# Nanobody substitutions against the phage tail assembly chaperone G of Jeotgalibacillus aurantiacus

## The target surface and the starting design

The surface covered by the binder is built mainly from two helical stretches of the target. One carries Tyr, Phe, Ile and several Glu residues and runs into a Lys-rich loop; the other offers Met, Thr, Ile and Leu, with Asn just beyond its end. The site is therefore greasy in the middle, with acidic and basic patches around it.

Every structure here is a computational prediction, and every ranking is computed from the predicted interface; nothing is measured.

Target sequence: MEITLQVIDEQNEVEEKHFSVPFVPASTMLAYFEIEEKIENKKQLKPSEIKLYVDLIVKTFRNQFTAEEFFDGVPSHQLMGVITEFILSINKDPYADKKGEPSGERQKTVN

Starting nanobody sequence: DVQLQASGGGSVQAGGSLRLSCVASQNLSGMTLLGWYRQVPGSQRERVALIFFGYINYAGSVEGRFTISRDNAKNSIYLQMNNLKPEDSAVYYCRAQSRGVYWGQGTQVTVSS

In silico complex, binder last:
């Protein structure tokens, strides 16, 4: 799993910094479940709830960046997209991706 | 567990339209991430469209032609597909996620040239 942050240098030029983790740990999935419980009947996210997802991203990336660095490094129009891609990665089986067989079908099948 | 029932597939000529529906067995408002995927035989299931609260994302191949929507009062997710192309032929699956991931059984879309 990868995240790219935009970092502005002293010359006001943009540099991309790339961060990765080899897998999503089970502790991330448990914390994600707690966030979903808190917000599951809401129509819109509060800033504090968006921060819950960002704090989970930071923890999952083992503090390679802070929440402040994340918020400053993601263009504003991309924020929800980055969070959404993170959420999608939590249930992804990295073993299945090598062969192209979707492991998502094994987690919950159609009727 | 949430059950999803997908429908609205069929055969249509290129340039035509179809509207897919997906009905959830439980209150859809409890699902935070909703979407449509599609699969052709021998390929991986691919993302078509997603909704996450006010955020909507489309695959580049369908952007401008397809529209995802939800109707919580009807416990339904929709995919309006306009200007259909033969490349859009696939089995279409709805997906819902909160803590768990749930899939519909799929509905076949066939677009003839």
């Amino acid at each position: 799993m990868e995240i790219t942050l935009q970092v502005i240098d002293e010359q006001n030029e943009v540099e991309e910094k790339h961060f990765s983790v080899p897998f999503v740990p089970a502790s991330t999935m448990l914390a994600y479940f707690e966030i979903e419980e808190k917000i599951e009947n809401k129509k819109q996210l509060k800033p504090s709830e968006i921060k819950l997802y960002v704090d989970l991203i930071v923890k999952t990336f083992r503090n390679q960046f802070t929440a402040e660095e994340f918020f400053d490094g993601v263009p504003s129009h991309q924020l929800m997209g980055v969070i959404t891609e993170f959420i999608l990665s939590i249930n992804k089986d990295p073993y299945a991706d090598k062969k192209g067989e979707p492991s998502g079908e094994r987690q919950k099948t159609v009727n | 567990d949430v059950q999803l029932q997908a429908s609205g597939g069929g055969s249509v000529q290129a340039g035509g339209s179809l509207r897919l529906s997906c009905v959830a067995s439980q209150n859809l408002s409890g699902m935070t991430l909703l979407g449509w995927y599609r699969q052709v035989p021998g390929s991986q299931r691919e993302r078509v469209a997603l909704i996450f609260f006010g955020y909507i994302n489309y695959a580049g191949s369908v952007e401008g032609r397809f529209t995802i929507s939800r109707d919580n009062a009807k416990n339904s997710i929709y995919l309006q597909m306009n200007n259909l192309k033969p490349e859009d032929s696939a089995v279409y699956y709805c997906r819902a996620q909160s803590r768990g991931v749930y899939w519909g059984q799929g509905t076949q879309v066939t677009v003839s040239s």

Numbering is sequential along each chain. In the starting design, the binder's Phe52 and Phe53 (CDR2) cover target residues including Leu45, Tyr53 and Ile87, while its Arg99 (CDR3) forms a salt bridge with target Glu37.

## M31S/L50I

Met31, in CDR1, has no steady target contact in the starting design, and Leu50, in CDR2, only grazes target Thr84 and Leu88. The double substitution ranks better and becomes the current lead. Ser31 now packs on target Ile39, while Ile50 remains peripheral. The binder also shifts, and Thr32 gives up its contacts with Glu36 and Ile39. A small polar residue may suit this edge better than Met, but the pair is not separated.

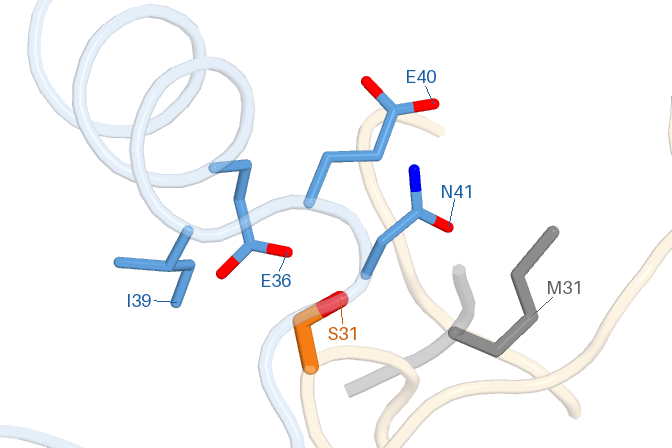
The M31S substitution, old side chain gray and new one orange, near target residues Glu36, Ile39, Glu40 and Asn41 in blue, with the old binder laid onto the new pose. These views use one predicted model apiece and draw its polar contacts as dashes; the description keeps to bonds found in a majority of the models.

## L33V/Y55H/R99D

Three binder loops change at once. In the current lead, Leu33 packs on target Thr84, Ile87 and Leu88; Tyr55 on Met80, Gly81 and Thr84; and Arg99 on Phe33 and Glu37, with salt bridges to Glu37 and Glu40. This design scores far below the lead, which stands. Val33 loses Thr84, His55 keeps its neighbors, and Asp99 merely brushes Phe33. Placing a negative charge near acidic residues is a likely contributor.

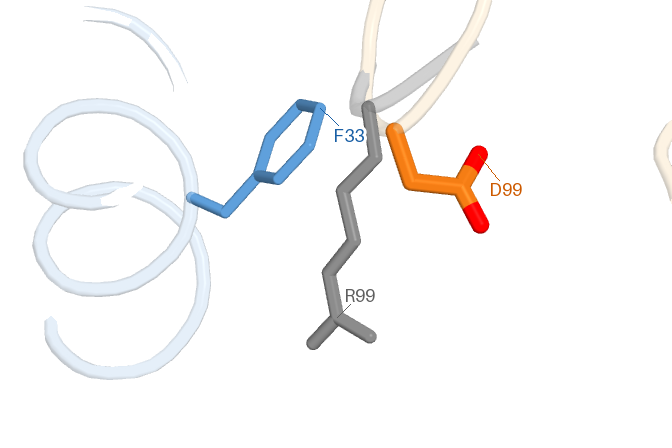
The R99D substitution beside target Phe33, with the old binder laid onto the new pose.

## Q97Y

Gln97, in CDR3, uses its side chain to hydrogen-bond target Tyr32 and the backbone of Ile87. With Tyr in its place, the design is a poorer predicted binder, and the lead is unchanged. Tyr97 packs on Leu88 and Asn91 but makes neither hydrogen bond. The added aromatic contact probably does not repay that polar loss in this setting.

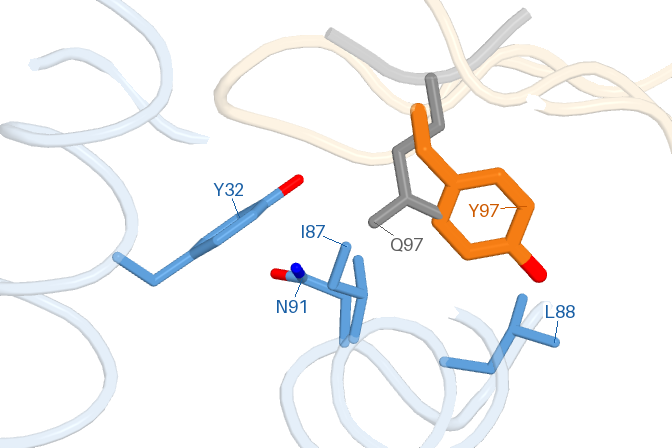
The Q97Y substitution among target residues Tyr32, Ile87, Leu88 and Asn91.

## G30Y

Gly30, in CDR1, has no side chain to offer and lies lightly against target Lys42. Substituting Tyr gives a design that ranks higher, and it is carried forward as the current lead. Tyr30 packs on Lys43, and the neighboring Phe53 adds contact with Lys42. As the only substitution, G30Y can take the credit; an aromatic ring plausibly gives the lysine side chains a broad surface to rest on.

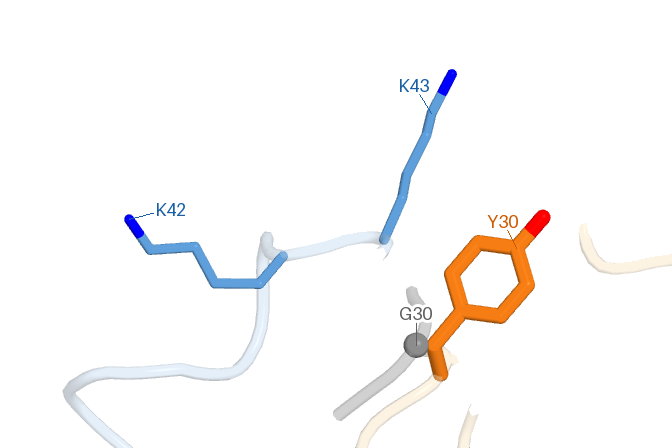
The G30Y substitution facing target residues Lys42 and Lys43.

## Y30Q/F52L/S98L

This design replaces Tyr30, which packs on target Lys43; Phe52, which sits against Met80, Thr84 and Ile87; and Ser98, whose backbone hydrogen-bonds Tyr32. It ranks far worse, leaving the lead in place. The prediction does not settle on a reliable binding arrangement, so there are no new contacts to interpret. Two aromatic rings are lost together, which may weaken the hold, but the individual effects cannot be separated.

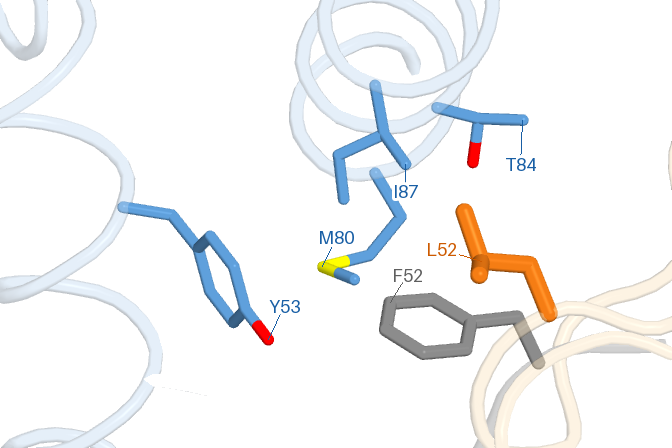
The F52L substitution near target residues Tyr53, Met80, Thr84 and Ile87.

## Y30H/S31D/L33N

All three substitutions fall in CDR1. Tyr30 packs on target Lys43, Ser31 hydrogen-bonds Glu36 and packs on Ile39, and Leu33 fills a greasy area formed by Thr84, Ile87 and Leu88. The result scores far below the current lead, which is retained. Again the predicted placement is too uncertain to read contacts from. Asp31 would bring negative charge toward Glu36 and Asn33 would put a polar group among hydrophobic residues; either could hurt.

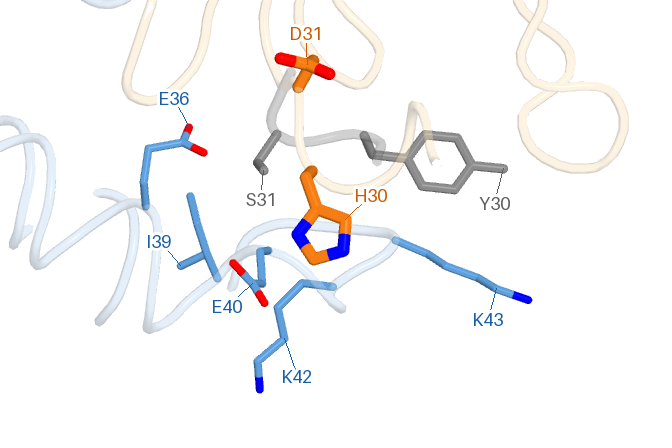
The Y30H and S31D substitutions near target residues Glu36, Ile39, Glu40, Lys42 and Lys43, with the variant laid onto the earlier pose.

## Q97Y/V101Q

Tyr is tried at position 97 again, now beside a second CDR3 substitution. The lead's Gln97 hydrogen-bonds the backbone of target Ile87 and packs on Asn91, which Val101 also touches. Together the changes rank worse, and the lead holds. Tyr97 packs on Leu88 and Asn91 without a hydrogen bond, while Gln101 has only slight contact with Asn91 and Lys108. Ser98 also loses its backbone bond to Tyr32. The lost polar contacts offer a plausible reason.

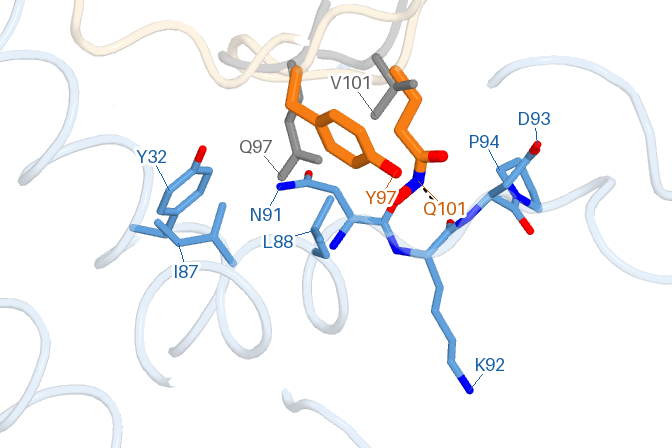
The Q97Y and V101Q substitutions near target residues including Tyr32, Ile87, Leu88 and Asn91.

## Y30L/F52G/Q97Y

Here Tyr30 leaves Lys43, Phe52 leaves Met80, Thr84 and Ile87, and Gln97 gives way to Tyr. The design is a far poorer predicted binder, so the lead stays. Leu30 does find Lys42, Gln44 and Leu45, and Tyr97 now packs widely and hydrogen-bonds Asn91 and the backbone of Ile87. Gly52, however, has no steady target contact. Losing the whole Phe side chain from a greasy area probably outweighs those gains.

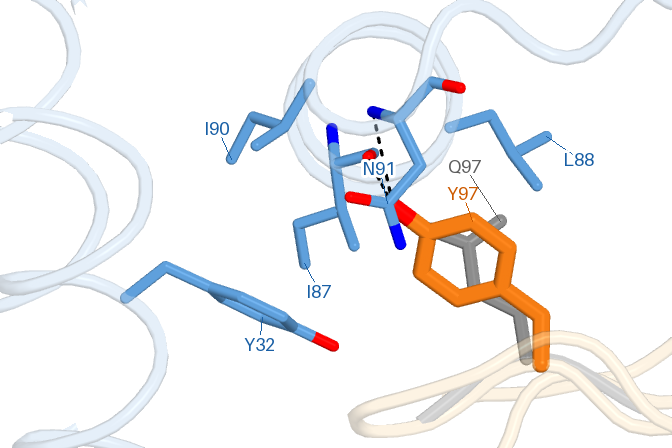
The Q97Y substitution among target residues Tyr32, Ile87, Leu88, Ile90 and Asn91.

## L33I

Leu33 packs on target Thr84, Ile87 and Leu88, and this design changes only the branching of its side chain. It ranks level with the current lead, which is kept. Ile33 touches the same three residues, while Gln97 exchanges packing on Asn91 for packing on Leu88. Similar size and greasiness would account for the near-equal result.

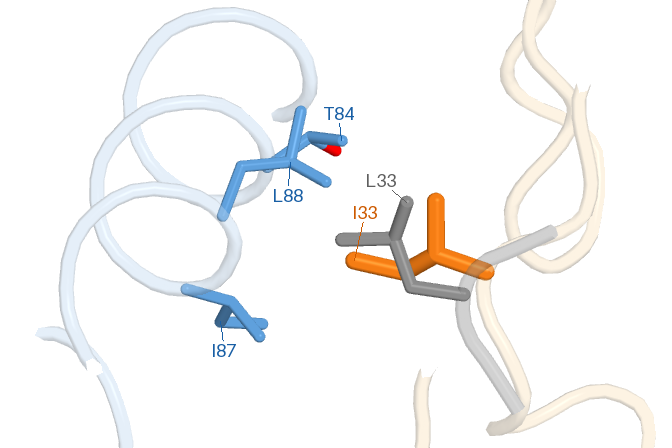
The L33I substitution against target residues Thr84, Ile87 and Leu88.

## L33I/I50L/Q97Y

This design combines Ile33 and Tyr97 with a return to Leu at position 50. In the lead, Leu33 packs on target Thr84, Ile87 and Leu88, Ile50 lightly touches Thr84 and Leu88, and Gln97 bonds the backbone of Ile87. The combination ranks better and becomes the current lead. Contacts at 33 and 50 barely change, but Tyr97 packs on Tyr32, Ile87, Leu88 and Asn91, with side-chain hydrogen bonds to the backbones of the last three. Pairing aromatic packing with polar contacts may explain the gain, though no single substitution is isolated.

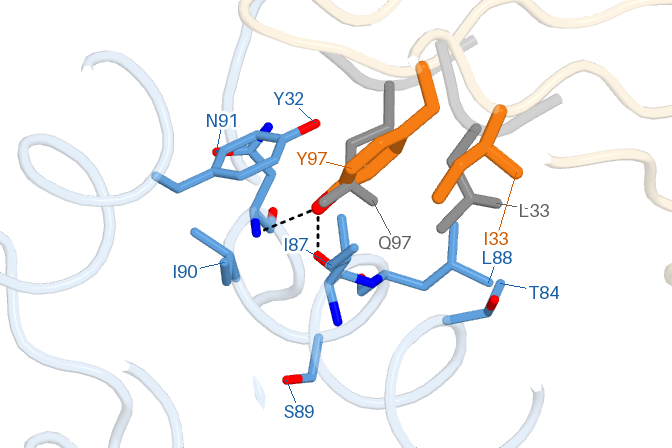
The L33I and Q97Y substitutions among target residues including Tyr32, Thr84, Ile87, Leu88 and Asn91.

## S31M/L50F/Y55M

Ser31 hydrogen-bonds target Glu36 and packs on Ile39, Leu50 sits lightly by Thr84 and Leu88, and Tyr55 packs on Met80, Gly81 and Thr84. Replacing all three scores far below the current lead, which remains. No dependable new arrangement is predicted. Met31 cannot supply the hydroxyl of Ser, and Met55 lacks an aromatic ring, but the contacts cannot show which change matters most.

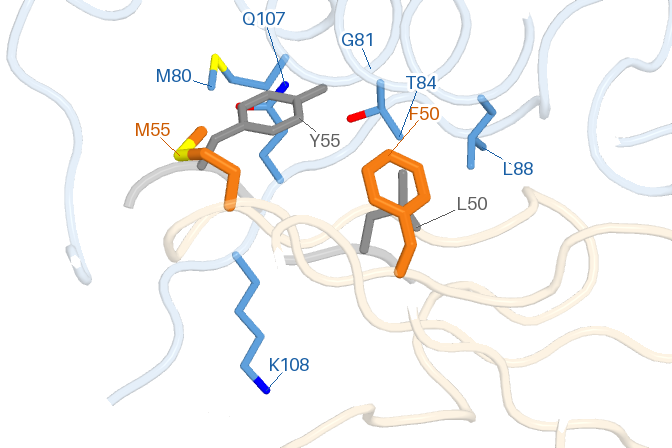
The L50F and Y55M substitutions near target residues including Met80, Gly81, Thr84 and Leu88.

## S98L

Ser98, in CDR3, hydrogen-bonds target Tyr32 through its backbone. The single substitution to Leu makes a poorer predicted binder, and the lead is not replaced. Leu98 packs on Glu36, but the binder shifts: Ser29 loses its hydrogen bond to the backbone of Glu40, and Arg99 loses its salt bridge with Glu37. A greasy side chain against an acidic one is a weak match, and the lost polar contacts probably add to the cost.

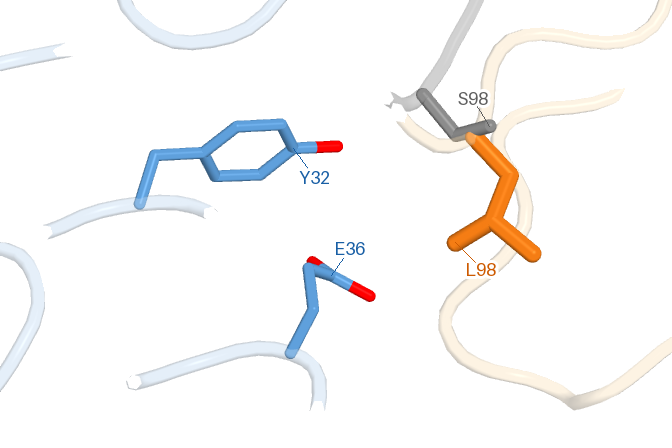
The S98L substitution near target residues Tyr32 and Glu36.

## T32Y

Thr32, in CDR1, has no steady target contact in the current lead. With Tyr there, the design ranks about the same, and the lead is kept. Tyr32 of the binder does not reach the target either, which fits the flat result. A small shift brings new hydrogen bonds from Ser98 and Arg99 to target Glu36 and Asn91, without a visible benefit in rank.

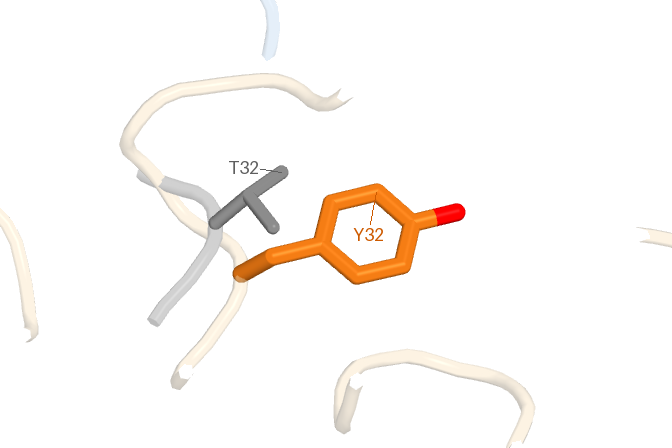
The T32Y substitution, with no target residue close enough to be drawn.

## Y30E/G100H/V101N

Tyr30 packs on target Lys43, Gly100 has no steady contact, and Val101 lightly touches Asn91, Arg106 and Gln107. The triple substitution ranks lower than the lead, which continues. Glu30 still packs on Lys43, His100 finds no partner, and Asn101 only skims Glu105. Ser29 loses its packing on Glu40. An acidic residue beside Lys should be compatible in charge, so the contacts do not clearly explain the drop.

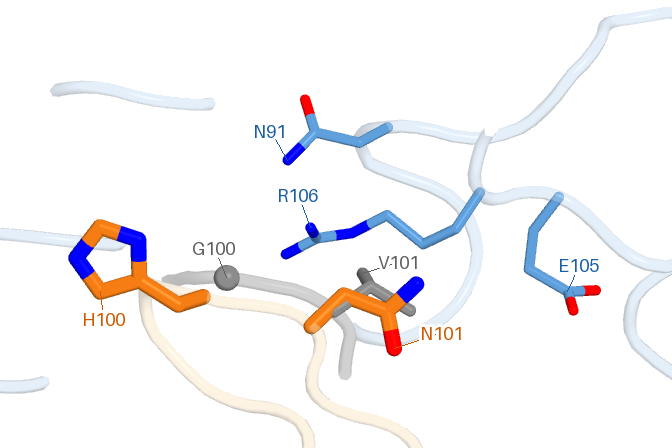
The G100H and V101N substitutions near target residues Asn91, Glu105 and Arg106.

## Y30G/Y55W/Y97Q

This design removes the Tyr30 side chain from Lys43, enlarges Tyr55 beside Met80, Gly81 and Thr84, and returns position 97 to Gln. It scores far below the lead, which survives. Gly30 only grazes Lys42, whereas Trp55 retains all its neighbors. Gln97 keeps a hydrogen bond to the backbone of Ile87 and packs on Leu88, but loses the rest. Reduced aromatic contact at 30 and 97 is a reasonable, unseparated explanation.

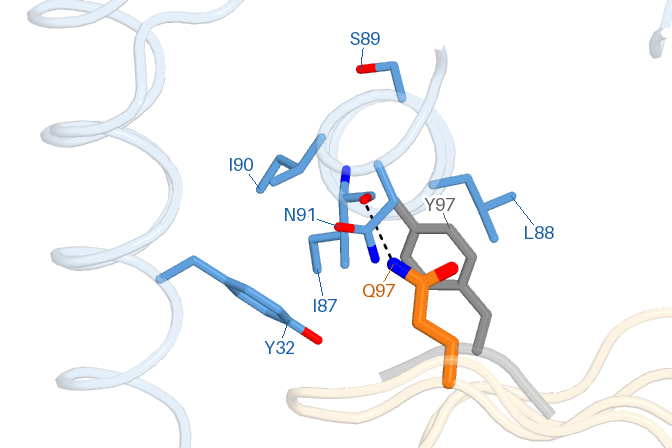
The Y97Q substitution among target residues including Tyr32, Ile87, Leu88 and Asn91.

## F52Y/F53N/Y97T

Phe52 packs on target Tyr53, Met80, Thr84 and Ile87; Phe53 spans Ile39 and Lys42 through Leu45; Tyr97 both packs and hydrogen-bonds. Changing all three ranks far worse, and the lead is untouched. Tyr52 loses only Tyr53, but Asn53 retains just Gln44 and Leu45, and Thr97 packs on Leu88 and Asn91 without hydrogen bonds. The smaller side chains at 53 and 97 probably leave too much surface uncovered.

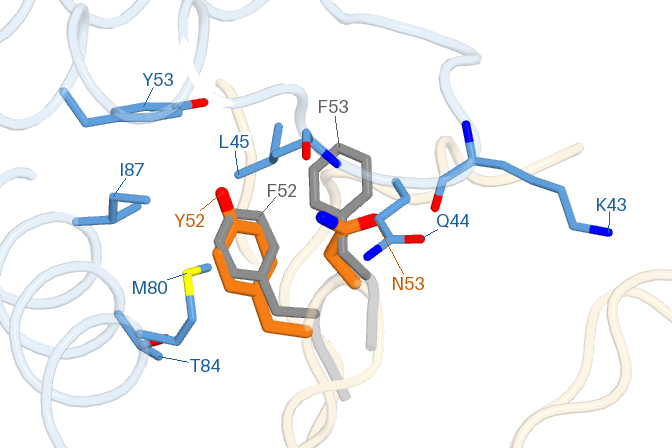
The F52Y and F53N substitutions near target residues including Lys43, Leu45, Tyr53, Met80 and Ile87.

## F52L/Y97Q

Both positions lose an aromatic ring: Phe52 from its place against Tyr53, Met80, Thr84 and Ile87, and Tyr97 from its packing and hydrogen bonds around Ile87 to Asn91. The design is a far poorer predicted binder than the lead. Leu52 packs only on Thr84, and Gln97 keeps the Ile87 backbone bond and Leu88. Lost aromatic coverage is the likely cause, shared between the two sites.

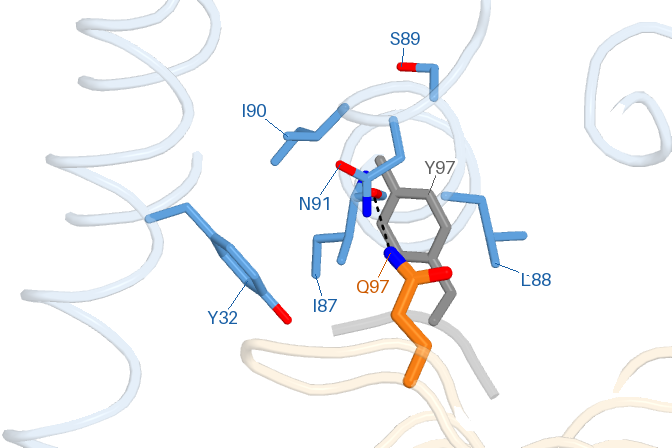
The Y97Q substitution among target residues including Tyr32, Ile87, Leu88 and Asn91.

## The final design

The best design overall is the L33I/I50L/Q97Y combination built on the earlier gains. Relative to the start it carries G30Y, M31S, L33I and Q97Y, with Leu50 restored, and it ranks far better.

Final nanobody sequence: DVQLQASGGGSVQAGGSLRLSCVASQNLSYSTILGWYRQVPGSQRERVALIFFGYINYAGSVEGRFTISRDNAKNSIYLQMNNLKPEDSAVYYCRAYSRGVYWGQGTQVTVSS

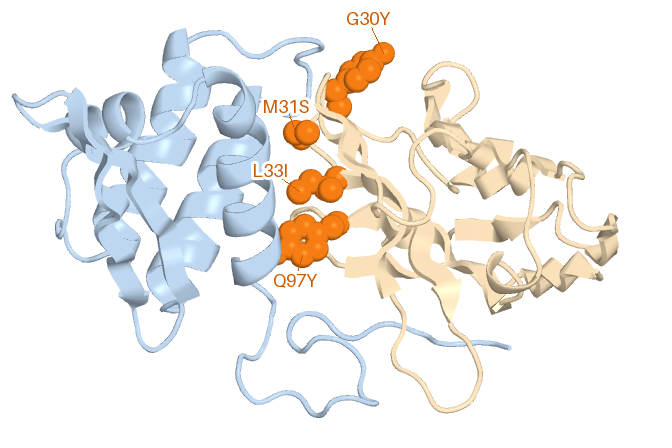
The whole final complex, target pale blue and binder pale orange, with side chains that differ from the start as orange spheres.

## What this target wants from a binder

The predictions favor aromatic CDR2 residues over the greasy center. Phe52 is the clearest case: every design that replaces it falls far behind, though always alongside other changes. Phe53 and Tyr55 also cover broad areas, but their separate value is less certain. Position 33 calls for a mid-sized hydrophobic residue, with Leu and Ile interchangeable in the direct comparison.

At the Lys-rich edge, Tyr30 is favored over Gly. Near the acidic helix, Ser31 and the positive charge of Arg99 look suitable, while Asp at either position appears only in designs that fall far behind. Ser98 is better left small than changed to Leu.

Tyr97 depends on context: it helps in the combination where it both packs and hydrogen-bonds, yet ranks worse alone in an earlier lead. Position 32 tolerates Thr or Tyr, and position 50 has no isolated preference between Leu and Ile. The predictions therefore favor keeping the aromatic core, matching charge at the edges, and avoiding polar or undersized replacements where the binder meets the greasy center.